# Reading a minibinder interface on tRNA adenosine deaminase

A phenylalanine sits in a loop among aspartates and glutamates, an aromatic ring in an acidic neighbourhood. It marks the site on our target, a tRNA adenosine deaminase from Actinomycetota. Every complex described here is a computed model, and every outcome is a prediction rather than a measurement.

Target sequence: MSALINESSKVEDFGIIAWHEDGRWNVSELTHARDLGSIMDQLNSQATNGGAIALIAIEEDYFVVARALGSQMQMMISDVTYALESDLAADLLEMLDLPFPEEDDDSQPGGDIDLLSDLGMSAMELEALCDDPELFPDEQLDAIASKLGFGNQFAELYESQ

Starting binder, 63 residues: GLEALVAEIRTVPGSPKMRKIFAKIIKQIRESDDPAEREALFQLLQRVHARVKARYEARLAAQ

That ring is target Phe136, and the binder meets it with Met18 from helix 2 and Val52 and Arg55 from helix 3. Binder Ile21 and Leu44 rest against target Pro133, while binder arginines 47, 51, 55 and 59 pair with the surrounding acids. Each mutant is made from, and compared with, the reference, meaning the best design so far.

## 1. R59K

Binder Arg59 lies late in helix 3. What happens with lysine there?

Result: R59K ranks worse and is set aside. Arginine hydrogen-bonds to the backbone of target Ser9, leans on Val11 and forms a salt bridge with Glu60. Lysine keeps only the bridge, and the binder shifts, losing helix 2 contacts with target Asp61, Thr81 and Tyr82. Charge alone seems insufficient here.

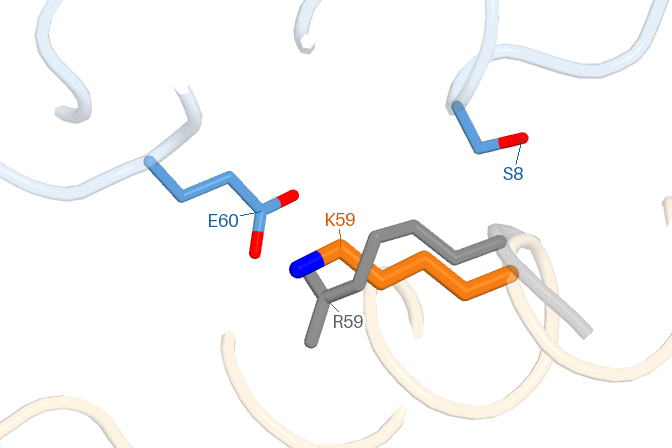
R59K near target Ser8 and Glu60, with the old binder overlaid on the new pose, the old side chain gray, the new one orange and target residues blue. Throughout, dashed lines are the polar contacts of just the one model drawn; the text follows the consensus of the predictions, so the two can differ.

## 2. V48A

How does the binder fare when Val48, in helix 3, becomes alanine?

Result: V48A is a poorer predicted binder. Valine lies against target Glu134, whereas alanine only grazes Pro133. Other contacts rearrange: binder Pro16 meets target Tyr82, but binder Met18 leaves target Phe136. Valine's bulk may help seat the helices on this loop.

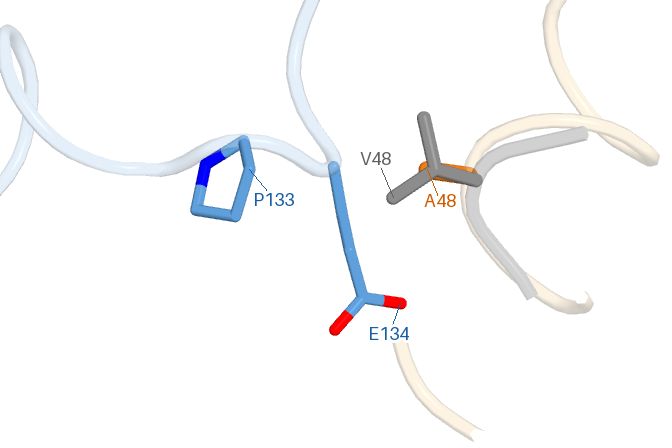
V48A beside target Pro133 and Glu134.

## 3. R47K

What follows from exchanging binder Arg47, in helix 3, for lysine?

Result: R47K underperforms in silico. Lysine preserves the salt bridge with target Glu134 and even adds packing against it, so the contacts do not explain the drop.

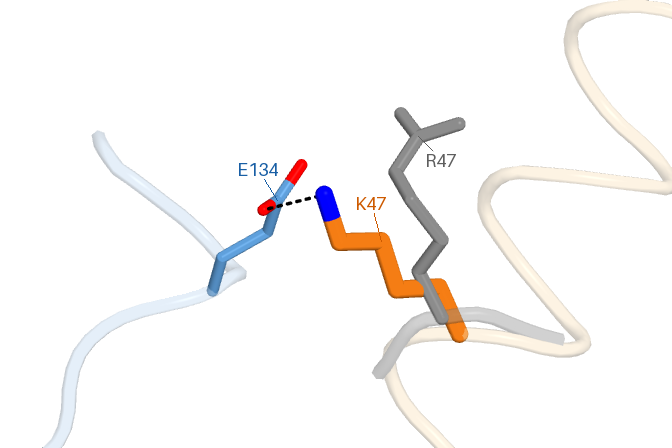
R47K beside target Glu134.

## 4. L44I

Suppose binder Leu44, earlier in helix 3, becomes its isomer isoleucine. How does it rank?

Result: L44I ranks worse. Leucine fits against target Pro133 and Glu134, which isoleucine only brushes. Branching closer to the backbone probably leaves less bulk where this loop can use it.

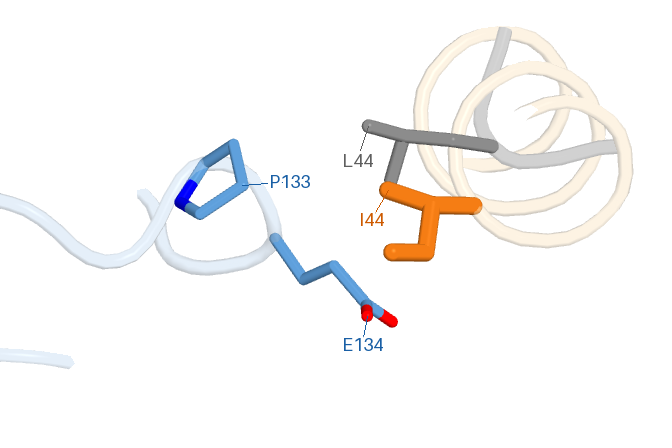
L44I with target Pro133 and Glu134.

## 5. L44Y

What about tyrosine at the same binder position?

Result: L44Y is less likely to bind, by the model. The mutant cannot be placed reliably on the target, so its contacts are unknown. A large, rigid ring may be ill suited to leucine's place against target Pro133 and Glu134.

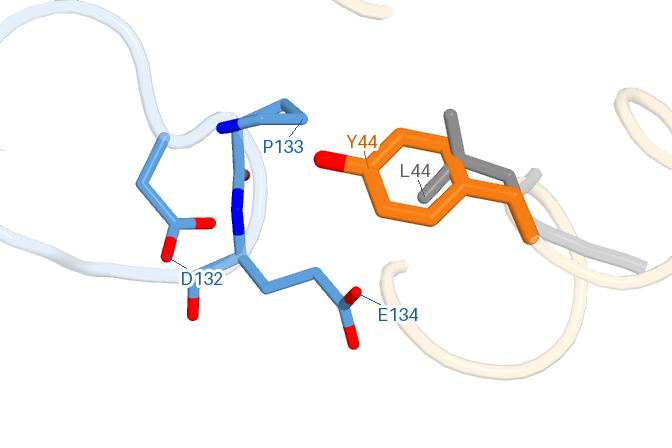
L44Y overlaid on the reference pose, with target Asp132, Pro133 and Glu134.

## 6. P16R

Binder Pro16 begins helix 2. What does arginine do there?

Result: P16R ranks far better and becomes the reference. Proline only skims target Asp61, Tyr82 and Glu85. Arginine lies along Glu85, forms a salt bridge with it and makes a backbone hydrogen bond to Asp61. Next door, binder Ser15 gains a hydrogen bond to the backbone of target Glu60. A long, positive side chain appears to engage an acidic patch that was scarcely used.

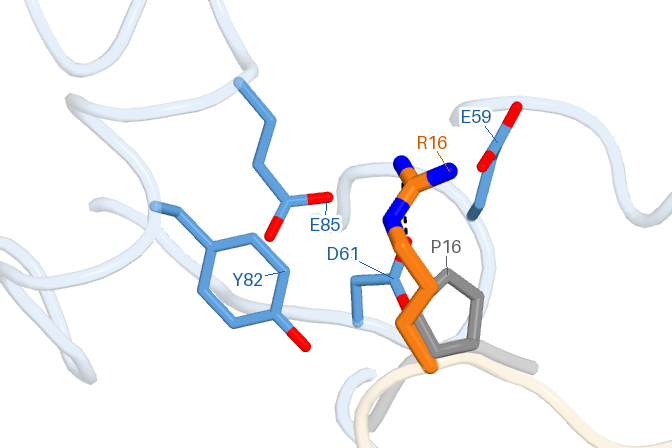
P16R among target Glu59, Asp61, Tyr82 and Glu85.

## 7. R51Y

What if binder Arg51, in helix 3, becomes tyrosine?

Result: R51Y ranks far worse, and its placement on the target is uncertain. In the reference, arginine hydrogen-bonds to the backbone of target Glu134, rests on Phe136 and pairs with Glu139. Tyrosine could in principle meet the ring but cannot supply the charge, a plausible reason for the loss.

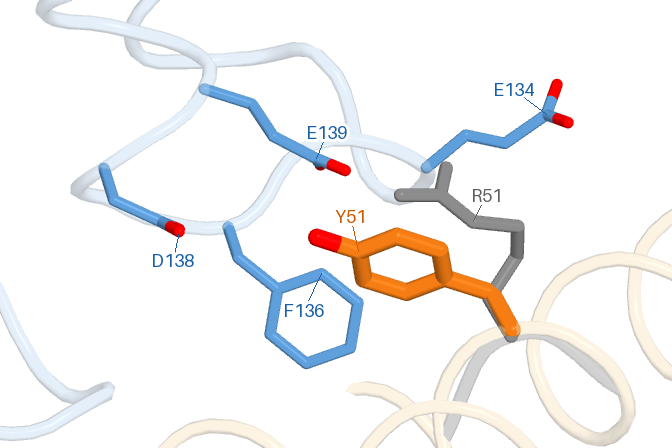
R51Y overlaid on the reference pose, with target Glu134, Phe136, Asp138 and Glu139.

## 8. K17M

How does methionine compare with binder Lys17 in helix 2?

Result: K17M ranks about the same and is not carried forward. Lysine's hydrogen bonds to target Gln140 and the Leu135 backbone disappear. Methionine keeps the contacts with target Asp61 and Tyr82, adds a backbone hydrogen bond to Asp61 and settles against Phe136 and Pro137. The new packing may offset the lost polar contacts.

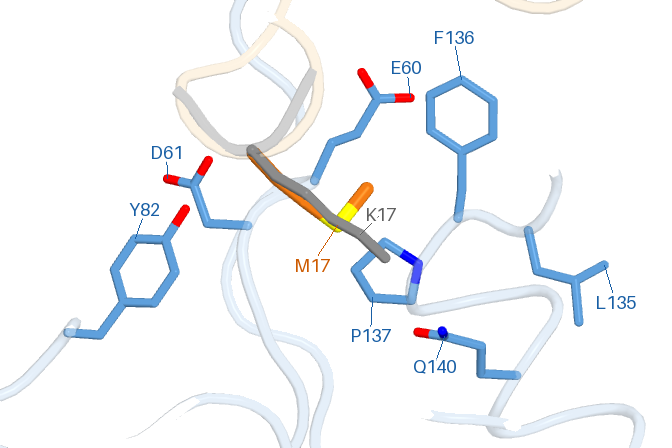
K17M with target residues including Asp61, Tyr82, Leu135, Phe136, Pro137 and Gln140.

## 9. L44F

Back at binder Leu44, how does phenylalanine fare?

Result: L44F is predicted to bind more weakly. Like leucine, it contacts target Pro133 and Glu134, but binder Ser15 and Arg16 lose their hydrogen bonds to target Glu60 and Asp61, and Arg16 no longer lies along target Glu85. Accommodating the ring may disturb the fit elsewhere. Taken with isoleucine and tyrosine, this suggests that leucine's particular shape matters.

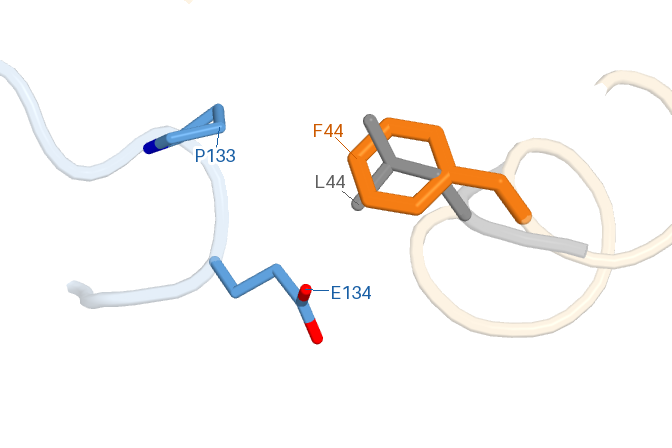
L44F beside target Pro133 and Glu134.

## 10. M18Q

What is the effect of glutamine in place of binder Met18, in helix 2?

Result: M18Q performs about equally in silico, so the reference stays. Glutamine retains methionine's contact with target Phe136 and adds a hydrogen bond to Glu60, while binder Arg16 and Lys17 give up contacts with target Asp61. The position seems to tolerate a polar side chain of similar length, with gains and losses roughly cancelling.

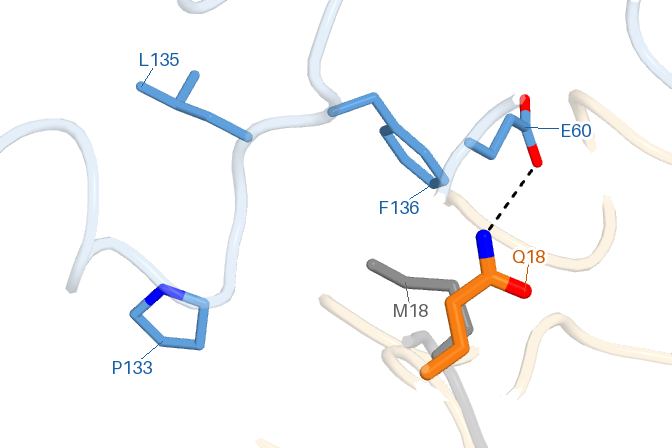
M18Q with target Glu60, Pro133, Leu135 and Phe136.

## 11. R59P

What happens when binder Arg59 becomes proline?

Result: R59P is a far poorer predicted binder. Proline keeps none of arginine's contacts with target Ser9, Val11 and Glu60, and binder Arg51 and Val52 come away from target Phe136. Proline lacks the backbone NH that a helix uses for hydrogen bonding, so distortion may explain why it costs more than lysine does.

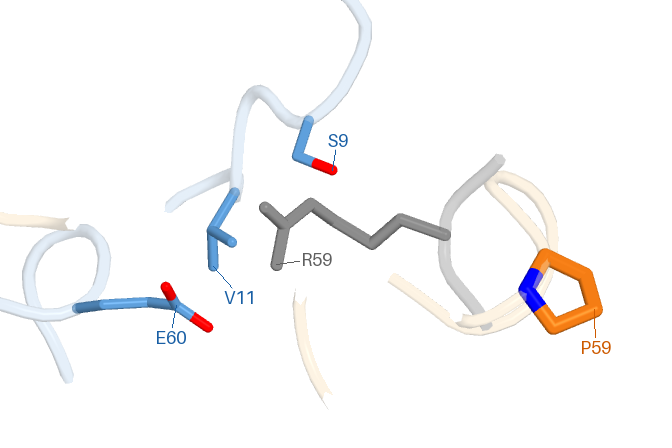
R59P near target Ser9, Val11 and Glu60.

## 12. Y56P

How does proline fare at binder Tyr56, a turn earlier in helix 3?

Result: Y56P ranks far worse. Tyrosine makes only glancing contact with target Ser9, and proline makes no lasting contact, so little is lost directly. Yet binder Arg51 and Val52 again leave target Phe136. The likely cause is a disturbed helix, which can matter even at a position that hardly meets the target.

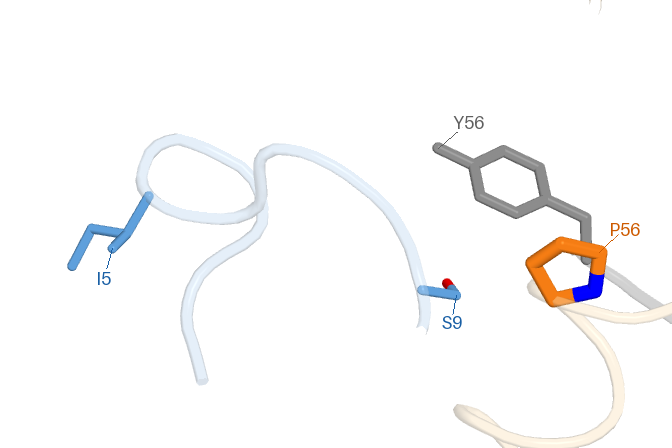
Y56P near target Ile5 and Ser9.

## 13. G14A

Binder Gly14 lies in the loop before helix 2. What does alanine do there?

Result: G14A outperforms the reference in silico and replaces it, giving G14A/P16R. Neither residue has a persistent contact with the target, so the interface offers no explanation. Alanine allows fewer backbone conformations than glycine and might steady the loop.

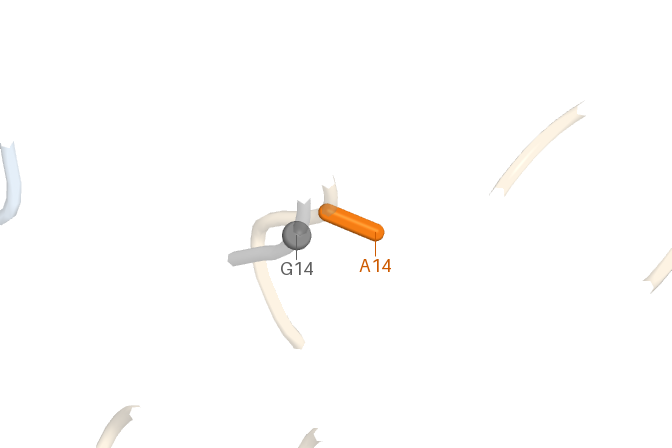
G14A, with no target residue near enough to be drawn.

## 14. R47V

What comes of putting valine at binder Arg47?

Result: R47V is predicted to bind more weakly. The salt bridge with target Glu134 gives way to a faint touch. Valine is short and uncharged, which probably leaves it little to offer a carboxylate.

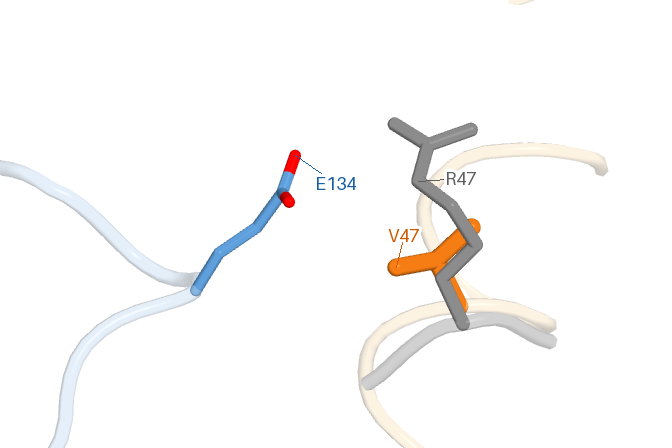
R47V beside target Glu134.

## 15. R47I

And how does isoleucine compare with binder Arg47?

Result: R47I underperforms in silico. It reaches target Glu134 but cannot form the salt bridge, and binder Val48 loses its contact with that residue. A new hydrogen bond from binder Gln63 to target Ser8 does not make up the difference. Since lysine also falls short, the preference may be for arginine's combination of charge, reach and broad guanidinium group.

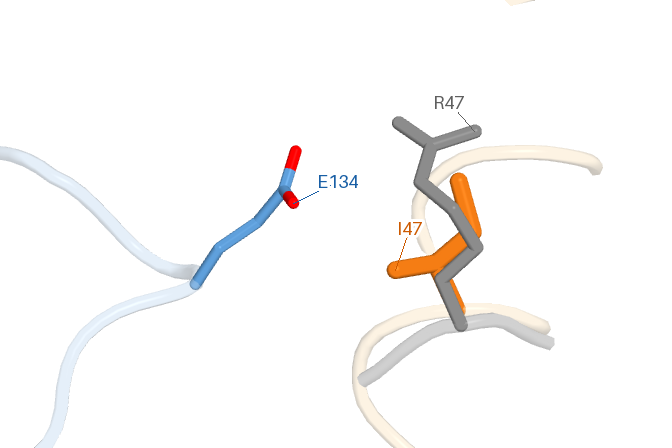
R47I beside target Glu134.

## 16. R55K

What does lysine do in place of binder Arg55, in helix 3?

Result: R55K ranks worse. Arginine lies on target Phe136 while bridging to Glu60, Asp138 and Glu139. Lysine holds on to only Phe136 and Asp138. A guanidinium group donates hydrogen bonds in several directions, which likely suits clustered acids better than lysine's compact amino group.

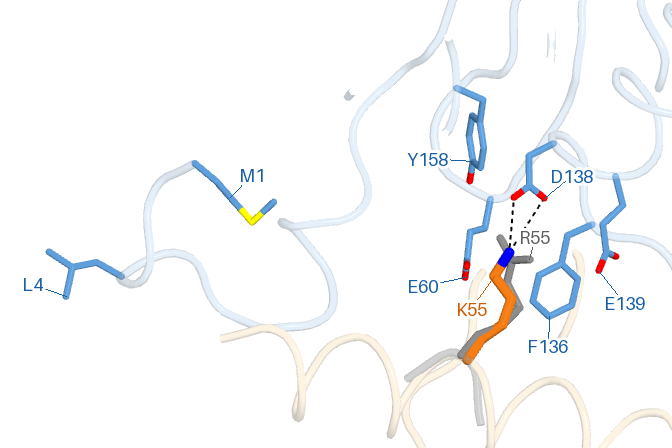
R55K with target residues including Glu60, Phe136, Asp138 and Glu139.

## 17. R16W

Suppose binder Arg16 now becomes tryptophan. How does the mutant fare?

Result: R16W is less likely to bind, by the model. In the current reference, arginine hydrogen-bonds to target Asp61 and Thr81, touches Tyr82 and pairs with Glu85. Tryptophan spreads across target Thr81, Tyr82, Leu84 and Glu85 without those polar bonds. Broad packing apparently cannot replace them.

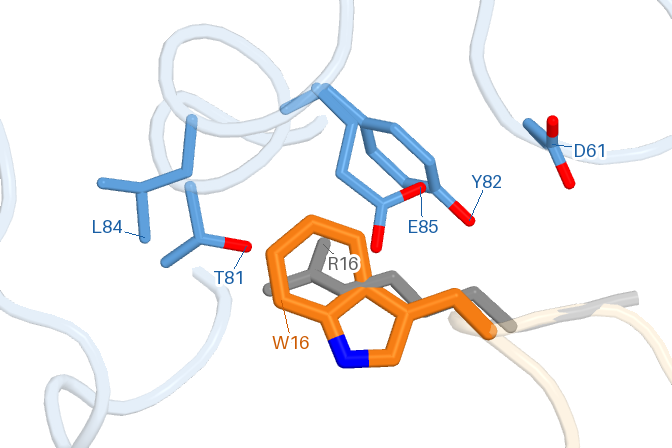
R16W among target Asp61, Thr81, Tyr82, Leu84 and Glu85.

## 18. K17R

What follows from exchanging binder Lys17 for arginine?

Result: K17R is predicted to bind more tightly and joins the reference. The contacts with target Asp61, Tyr82 and the Leu135 backbone persist, while a hydrogen bond to Gln140 is traded for one to the Asp132 backbone. Arginine can span backbone carbonyls, which may hold this target loop better than either lysine or methionine does.

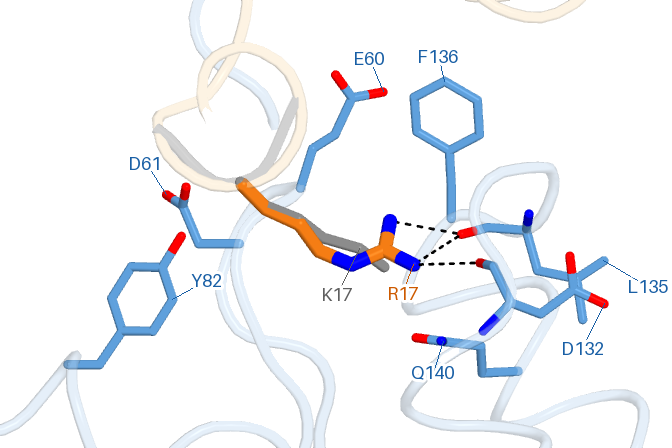
K17R with target residues including Asp61, Tyr82, Asp132, Leu135 and Gln140.

## 19. S15K

Binder Ser15 sits in the loop just before helix 2. What happens with lysine there?

Result: S15K is a poorer predicted binder. Lysine gains a salt bridge with target Glu59 and lies against Glu60 and Asp61, but serine's hydrogen bond to the Glu60 backbone is gone. Binder Arg51 also leaves target Phe136. A short, well-placed hydrogen bond seems worth more here than added charge.

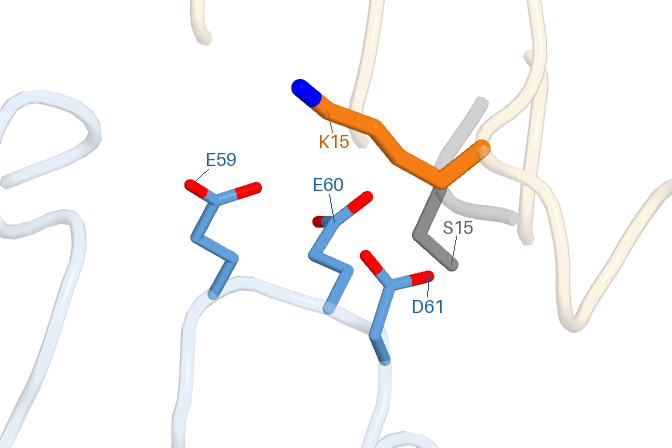
S15K beside target Glu59, Glu60 and Asp61.

## What this target wants from a binder

The best design overall is G14A/P16R/K17R, which ranks far better than the start and has a confidently modelled interface. Of its changes, P16R brings the largest step.

Final sequence: GLEALVAEIRTVPASRRMRKIFAKIIKQIRESDDPAEREALFQLLQRVHARVKARYEARLAAQ

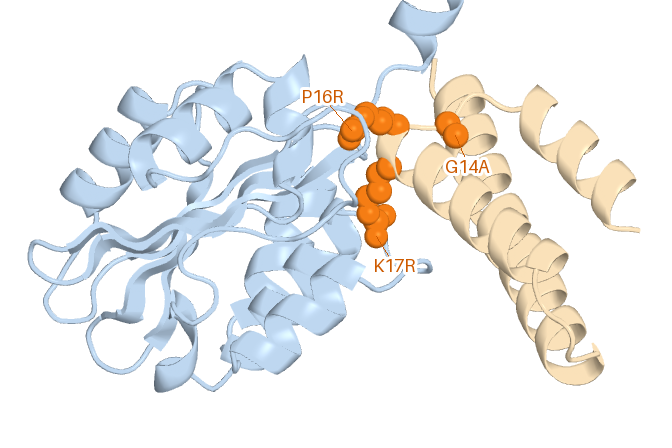
The whole final complex, with the target pale blue, the binder pale orange and the G14A/P16R/K17R side chains as orange spheres.

The predictions favor arginines that meet the acids and backbone around target Phe136. On binder helix 3, Arg47 pairs with target Glu134, Arg51 with target Glu139, Arg55 with target Glu60, Asp138 and Glu139, and Arg59 with target Glu60. On binder helix 2, Arg16 reaches target Glu85, and Arg17 bonds to the backbone of target Asp132 and Leu135. Wherever the two are compared, at binder positions 17, 47, 55 and 59, arginine ranks above lysine.

Beside target Pro133 and Glu134, the model prefers the binder's Leu44 and Val48 to the alternatives tried. Binder Ile21 and Val52 supply further nonpolar contact but are untested, and position 18 accepts methionine or glutamine against target Phe136. In the binder's loop, alanine is favored at 14 and serine at 15.

The predictions argue against proline at binder positions 56 and 59, the aromatic rings tried at 16, 44 and 51, and branched hydrophobic residues at 47. Even on this acidic site, they do not reward extra positive charge at binder position 15, where it costs a hydrogen bond to the target's backbone.